User: The target, a UspA domain-containing protein from Archaea, ends in a lysine at the tip of a greasy strand. How does the starting minibinder meet that site?
Target: MRNNSSTEKDKSEFVPKKIVVAFDTSLHSIHALKAAISISEKYRSEITVIHCVEYPVVNYGEVYYNWDEFYDADKRNVTKASEPLMKEARRRKVKIEIVYTEGTTSVAESLLLESKKIKPDMIVMGSRGLGGFKSLLLGSVSNAVVTHSTVPVLIIK
Starting binder: MIPFSLFFRFSKDDRQRPAFQEIVRDLAREAGLPHVEFDPDPRVAKPDGDDPLVALRARAFNDDER

Here is the predicted structure of the unmutated complex.
């Protein structure tokens, strides 16, 4: 008769197959990526790391007409900062890739739009909190992502 | 990686909550913390409209802190 095509009887048993990690090189985003790698190893998930490259704020003087150079430098910094964890993920046989998006609007909006293209089962990101001790405040990006995400969001401190 | 915060938009299937809690327990166990308690986190702003947001804070600890 009908084949058990997904081998599961339905989708009420949540298994994270696709995980998005928002990454900006901060300590909390590094912790978030580490957590996502551990989850993915257990559940055989695929990880997409999203980094939003922001335009520098135009202040005084017209110094930023070299967007391509700024963009490339930012990508190199992110690649270098993520490399230890990308190597760890490969060693643990976790499928992982990095995607870059441009923050021509808010960073949170750019992350959410890129995430919607990926259709993840969950988003993992850092809190971006300062003091950390009893700080339970979310940074502005993580708060906006939690507020507007249509999928579960796991915040790592 | 001791303190976790789990936030999820609880759209229409309560059965997803235990799965997310188990993921958090697995992360805590990997960090050597065998016990996890989940509490509501009242500091998370609710989303617009009628969609429920379930925000839980996880407290992970070892036997010495029971």
């Amino acid at each position: 008769m009908r084949n058990n095509s997904s081998t599961e009887k339905d989708k009420s048993e949540f298994v994270p197959k696709k995980i998005v990690v928002a990454f900006d090189t901060s300590l909390h985003s590094i912790h978030a990526l580490k957590a996502a790698i551990s989850i993915s190893e257990k559940y055989r998930s695929e990880i997409t790391v999203i980094h939003c490259v922001e335009y520098p704020v135009v202040n005084y003087g017209e110094v930023y007409y070299n967007w391509d150079e700024f963009y490339d430098a930012d990508k190199r910094n992110v690649t270098k900062a993520s490399e230890p964890l990308m190597k760890e993920a490969r060693r643990r046989k976790v499928k992982i890739e990095i995607v870059y998006t441009e923050g021509t609007t808010s960073v949170a909006e750019s992350l959410l739009l890129e995430s919607k293209k990926i259709k993840p089962d969950m988003i993992v990101m850092g809190s971006r909190g300062l003091g950390g001790f009893k700080s339970l405040l979310l940074g502005s990006v993580s708060n906006a992502v939690v507020t507007h995400s249509t999928v579960p969001v796991l915040i790592i401190k | 990686m001791i303190p976790f915060s789990l936030f999820f938009r609880f759209s229409k299937d309560d059965r997803q909550r235990p799965a997310f809690q188990e993921i958090v327990r697995d992360l805590a166990r990997e960090a050597g913390l065998p016990h996890v308690e989940f509490d509501p986190d009242p500091r998370v702003a609710k989303p617009d409209g009628d969609d429920p947001l379930v925000a839980l804070r996880a407290r992970a600890f070892n036997d010495d802190e029971r």

Expert: The binder's first strand pairs with that strand, which ends at K157, while its first helix lies across target F14, I39 and K42. All structures and binding effects here are computed predictions, not measurements. Each variant is compared with the parent, the best design so far.

User: What does F7T do in the binder's first strand?

Expert: It is predicted to be deleterious. F7 packs against target L138, V146 and I155 and makes a backbone hydrogen bond to V153. With small, polar threonine, no reliable pose emerges, perhaps because this patch loses hydrophobic cover.

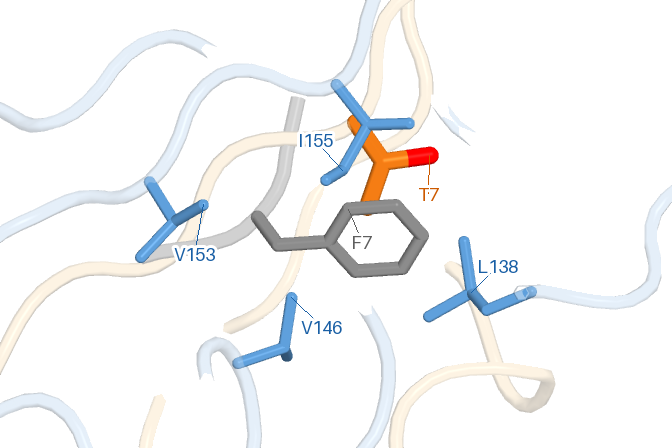
F7T on the parent's pose near target L138, V146 and I155, with the old side chain gray, the new orange and the target blue. Dashes in these pictures mark polar contacts in a single prediction; the text counts only contacts that most of the models share.

User: And F7V?

Expert: This replacement is predicted to be beneficial and becomes the parent. Valine gives up target L138 but keeps V146, I155 and the backbone bond, while binder R9 gains a hydrogen bond to the backbone of target S149. Valine resembles threonine in shape, so its nonpolar character probably matters in this parent.

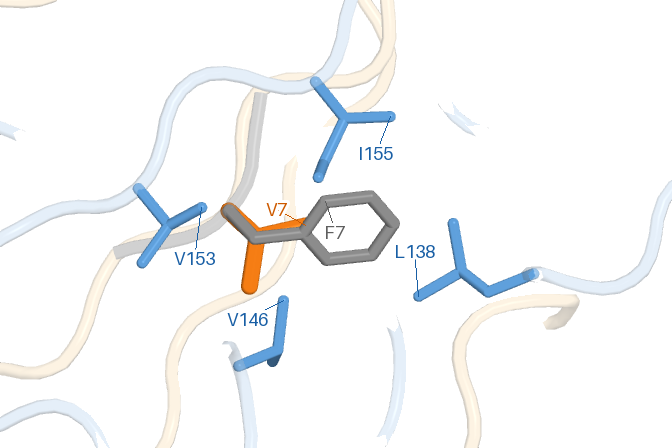
F7V beside target L138, V146, V153 and I155.

User: What about P3E, S5Q, Q16L and R57P together?

Expert: The set is predicted to be strongly beneficial, and all four carry forward. P3 merely rests against target K157; E3 adds a salt bridge and a backbone hydrogen bond, plausibly extending the strand pairing because glutamate has the amide hydrogen proline lacks. Q5 still pairs with target I155, helical L16 still touches F14, and position 57 has no steady contact. The pose also shifts, and no single replacement can take the credit.

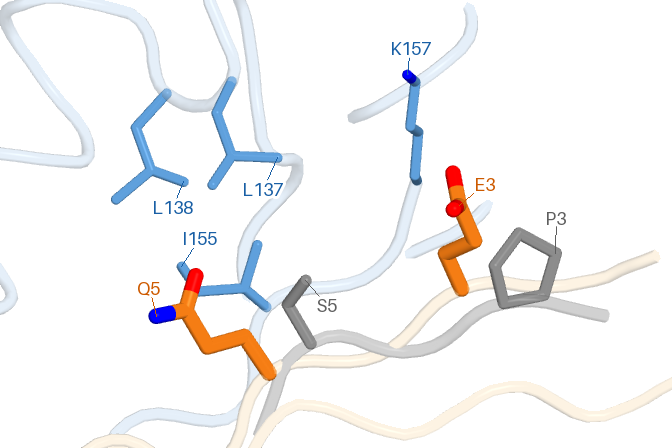
S5Q and P3E with target L138, I155 and K157.

User: How do F4L and L6K fare in that strand?

Expert: They are predicted to be strongly deleterious, leaving no dependable pose. In the parent, F4 covers target L154 and I156, and L6 covers L154. Shrinking one side chain and charging the other may spoil this hydrophobic face.

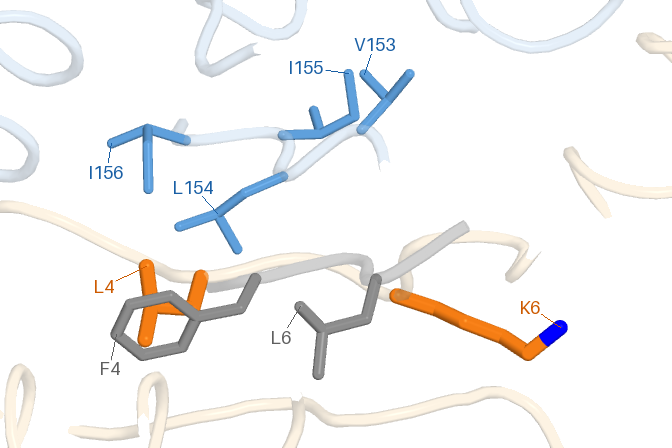
F4L and L6K with target L154 and I156.

User: And V7T with E30Y, in the first helix?

Expert: The prediction is neutral, so the parent stays. T7 keeps valine's contacts with target V146 and V153, so threonine's effect evidently depends on its background. Y30 packs against target S38, giving up a hydrogen bond there and a salt bridge to R92, but also escaping the like charge of E41.

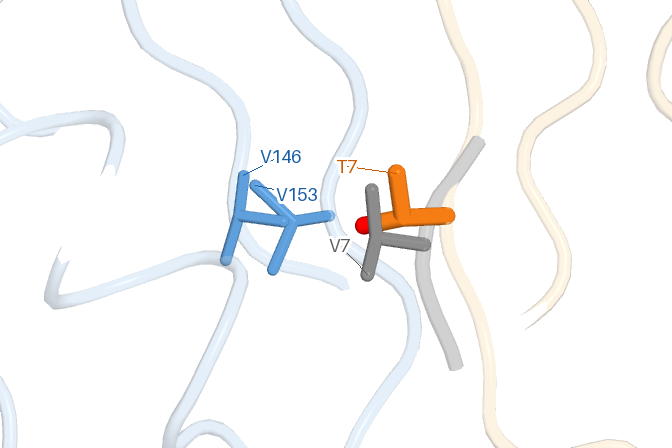
V7T beside target V146 and V153.

User: What follows from I2Q, V7I, K12H and P47N?

Expert: A strongly deleterious effect is predicted, with no trustworthy pose. In the parent, I2 grazes the target's last residues, V7 touches V146, and the loop residues K12 and P47 meet the T150 backbone and T147, respectively. The loss cannot be assigned among them.

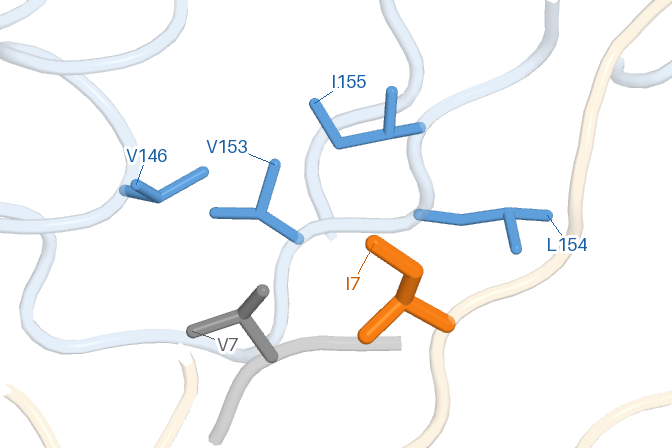
V7I on the parent's pose, with target V146, V153 and I155.

User: What about E3Y and F8W in the first strand?

Expert: This pair is predicted to be strongly deleterious and yields no credible pose. Tyrosine cannot form E3's salt bridge to target K157, and tryptophan may be too bulky where F8 meets P152. Either could be responsible.

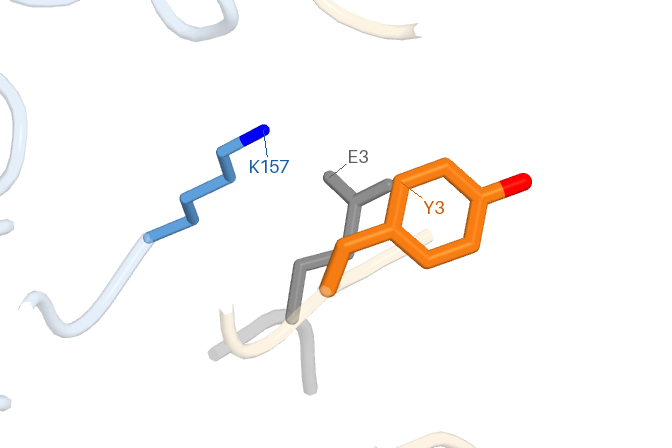
E3Y beside target K157.

User: And Q5P, V7F, E22R and P42E?

Expert: Together they are predicted to be strongly deleterious. P5 touches target I155 and I156 but loses the backbone bond to I155. F7 only brushes V153, and E3 loses its backbone bond to K157. Helical R22 gains a salt bridge to target E13, while loop position 42 stays clear. Proline probably disrupts the strand pairing, though it is not tested alone.

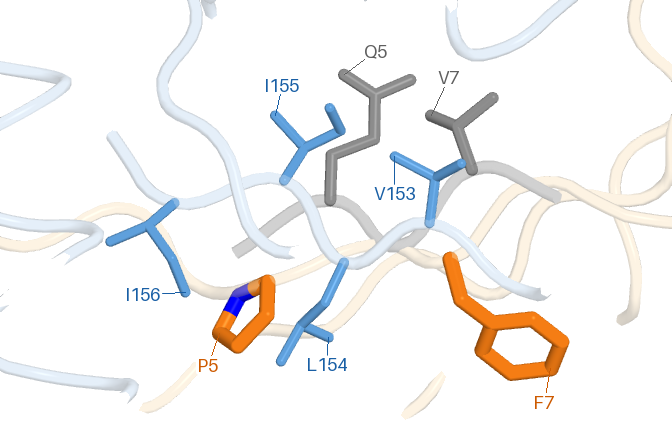
Q5P and V7F with target V153 to I156, the old binder laid onto the new pose.

User: How does V7Y do with P42V?

Expert: The variant is predicted to be beneficial and is the new parent. Y7 reaches target L138 and I155 as well as V146, keeping the backbone bond to V153. V42 gives the loop a new contact with target L136. Both add hydrophobic packing, so either may contribute.

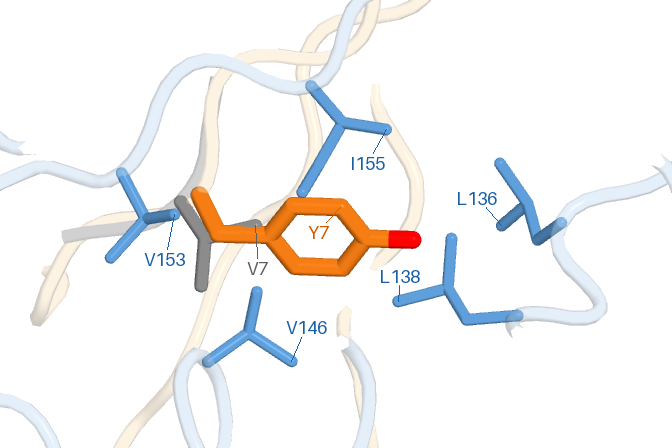
V7Y with target L136, L138, V146 and I155.

User: What does F4I do alone?

Expert: It is predicted to be neutral and is not kept. Isoleucine packs against target I156 as phenylalanine does, suggesting that a ring is unnecessary here.

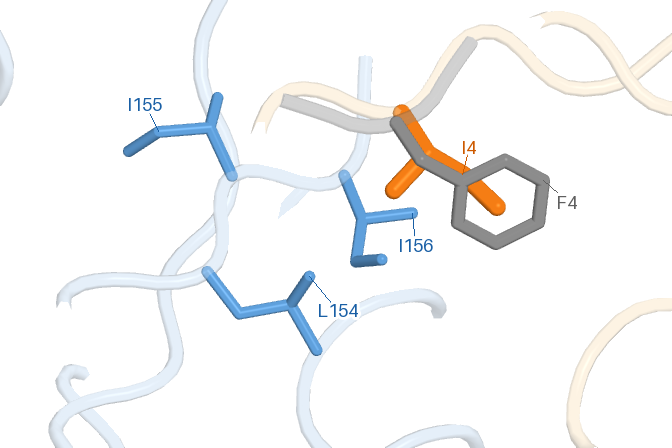
F4I with target L154, I155 and I156.

User: And Y7E with E30Q?

Expert: These come out neutral in the prediction. E7 loses target L138 and I155 but retains V146 and the V153 backbone bond. Q30 loses the R92 salt bridge and a nearby like charge, and bonds to the backbone of target S38. The contacts do not clearly explain why a charge at position 7 is tolerated.

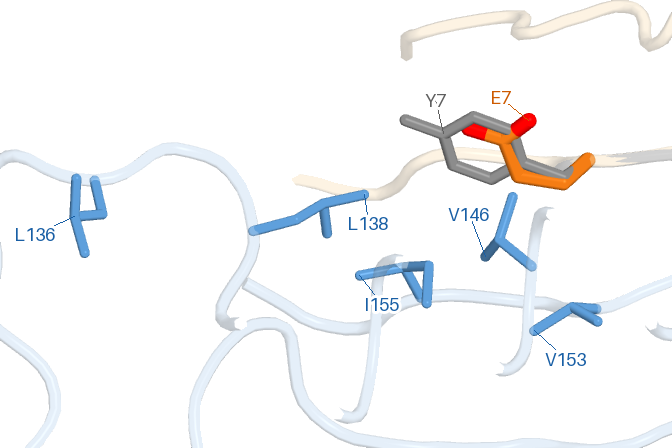
Y7E with target L138, V146, V153 and I155.

User: What about R15K in the first helix?

Expert: It is predicted to be neutral. Arginine touches target S12 and E13; lysine keeps the positive charge and touches only E13, suggesting that the S12 contact matters little.

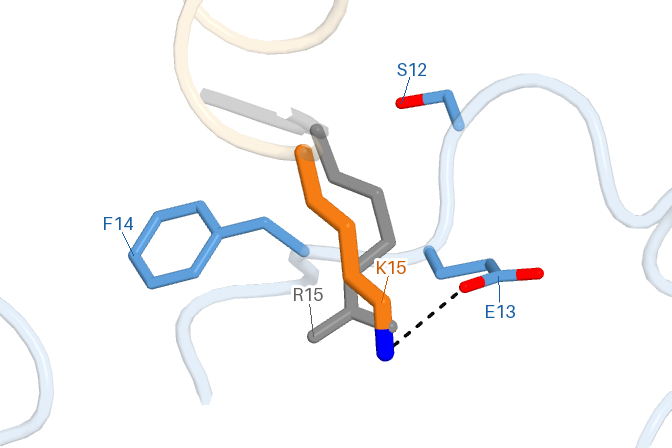
R15K with target S12, E13 and F14.

User: And R15Y with F20Y, in the same helix?

Expert: The predicted effect is neutral. Y15 leaves target E13 and only skims K11 and S12, while Y20 loses phenylalanine's contact with L154. Neither contact appears essential in this parent.

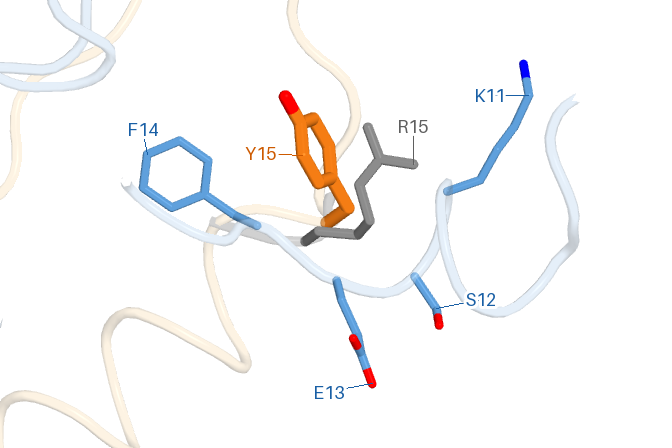
R15Y with target K11, S12 and E13.

User: How do Y7F and D26T fare?

Expert: They are predicted to be neutral, and the parent stands. Without the hydroxyl, F7 keeps target V146 and I155 but misses L138. In the helix, T26 exchanges aspartate's salt bridge to target K42 for a hydrogen bond, so that charge pair seems dispensable.

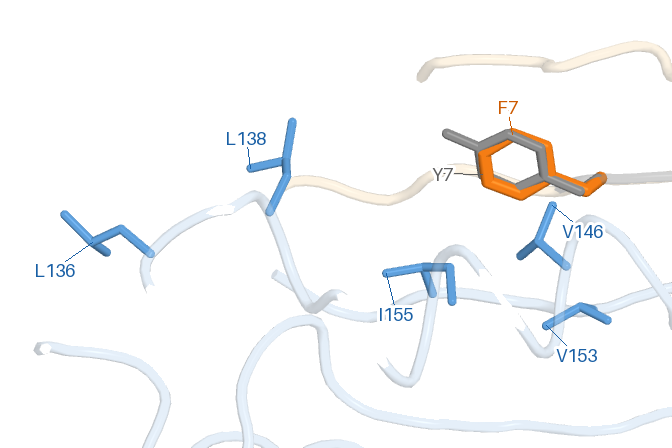
Y7F with target L138, V146 and I155.

User: What about D26L with P47E?

Expert: This combination is predicted to be beneficial, and both enter the parent. L26 drops the salt bridge but still packs against target K42, whose long hydrocarbon stem can suit leucine. Position 47 has no steady contact before or after. Binder Q5 also gains hydrogen bonds to target K157 and the F133 backbone. The source of the improvement is not isolated.

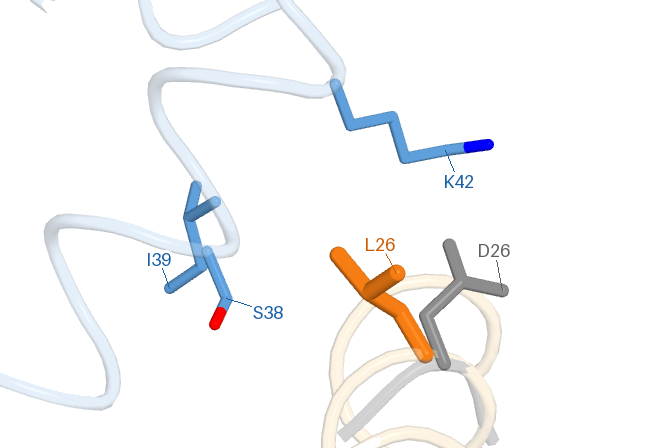
D26L with target S38, I39 and K42.

User: And L53P, in the binder's fourth strand?

Expert: It is predicted to be deleterious. L53 packs against target V146, whereas proline makes no steady contact, and binder Q5 loses its bonds to the backbone of target F133 and S135. Proline may both remove packing and distort the binder's sheet.

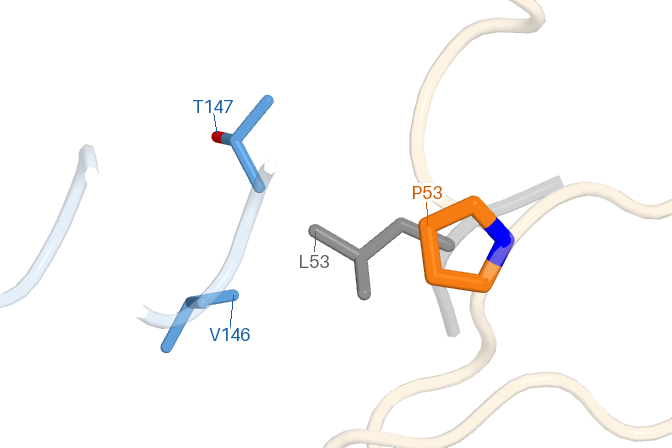
L53P beside target V146 and T147.

User: What do Q5L and L53Y do?

Expert: The prediction for this pair is deleterious. Y53 still meets target V146, and L5 keeps the backbone bond to I155. However, leucine cannot make glutamine's side-chain hydrogen bonds to target F133, S135 and K157, and other binder contacts with F133 and K134 disappear. That points toward Q5L without clearing L53Y.

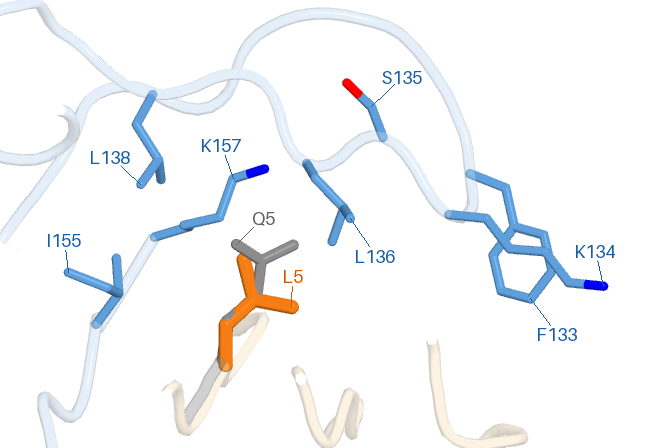
Q5L with target F133, S135, I155 and K157.

User: And E3Y with F20Y?

Expert: They are predicted to be deleterious. Y3 keeps target F133 and the backbone bond to K157 but loses packing against G132 and K157, and Q5 loses its bonds to F133 and K157. Y20 moves from target L154 to F14 and P152. Since F20Y appears in an earlier neutral variant, E3Y is the likelier cause, though the parents differ.

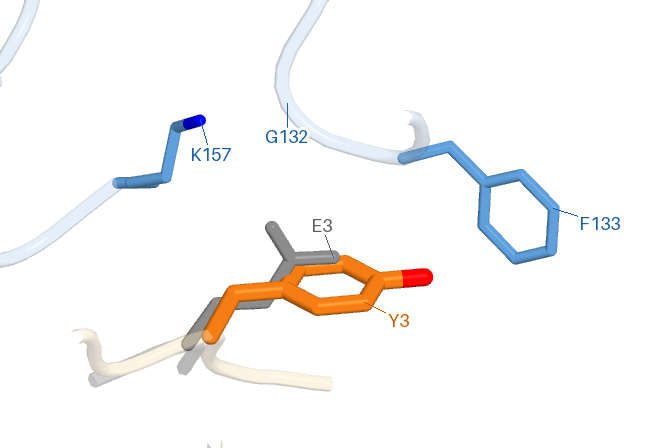
E3Y with target G132, F133 and K157.

User: What about L26K and E30D?

Expert: The variant is predicted to be neutral and is not carried forward. K26 still packs against target K42 and adds a hydrogen bond to S38 and a salt bridge to E41, but sits near the positive R92. D30 keeps glutamate's interactions with S38, E41 and R92. The new attraction and repulsion may offset each other.

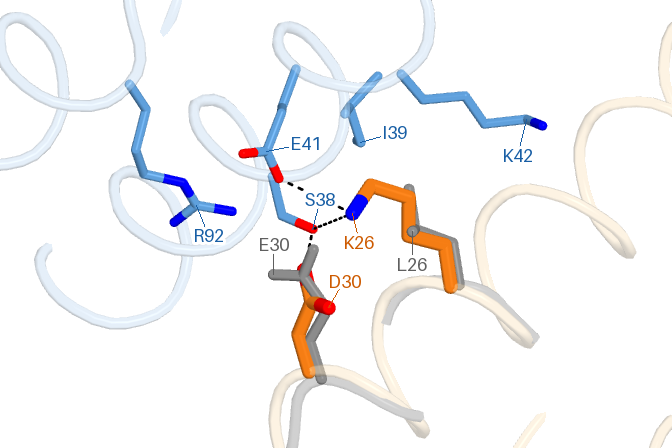
L26K and E30D with target S38, E41, K42 and R92.

User: Which design is best overall?

Expert: The one carrying P3E, S5Q, F7Y, Q16L, D26L, P42V, P47E and R57P. It is predicted to bind far better than the start, with a confidently modelled interface.
Final binder: MIEFQLYFRFSKDDRLRPAFQEIVRLLAREAGLPHVEFDPDVRVAKEDGDDPLVALPARAFNDDER

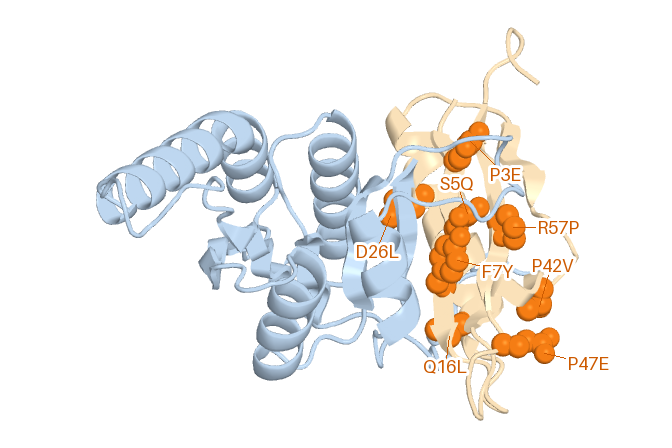
The final complex, with the target pale blue, the binder pale orange and side chains that differ from the start as orange spheres.

User: What does this target want from a binder?

Expert: The predictions favor a strand whose positions 3, 5 and 7 pair with the backbone of target K157, I155 and V153. Glutamate suits position 3, beside K157, and glutamine suits position 5, where it can hydrogen-bond to the F133–S135 loop. Binder positions 4, 6 and 8 present hydrophobic side chains to target P152, L154 and I156. Position 7 accepts varied side chains depending on background, with tyrosine covering L138, V146 and I155.

In the helix, the favored design sets nonpolar positions 16, 19, 23 and 27 against target F14, A35, I39 and Y43, while positions 15, 26 and 30 appear permissive. Leucine at binder position 53 adds packing against V146.

The predictions argue against proline at 53 and, from combined replacements only, against proline or leucine at 5, tyrosine at 3, and a charge on the strand's hydrophobic face at 6.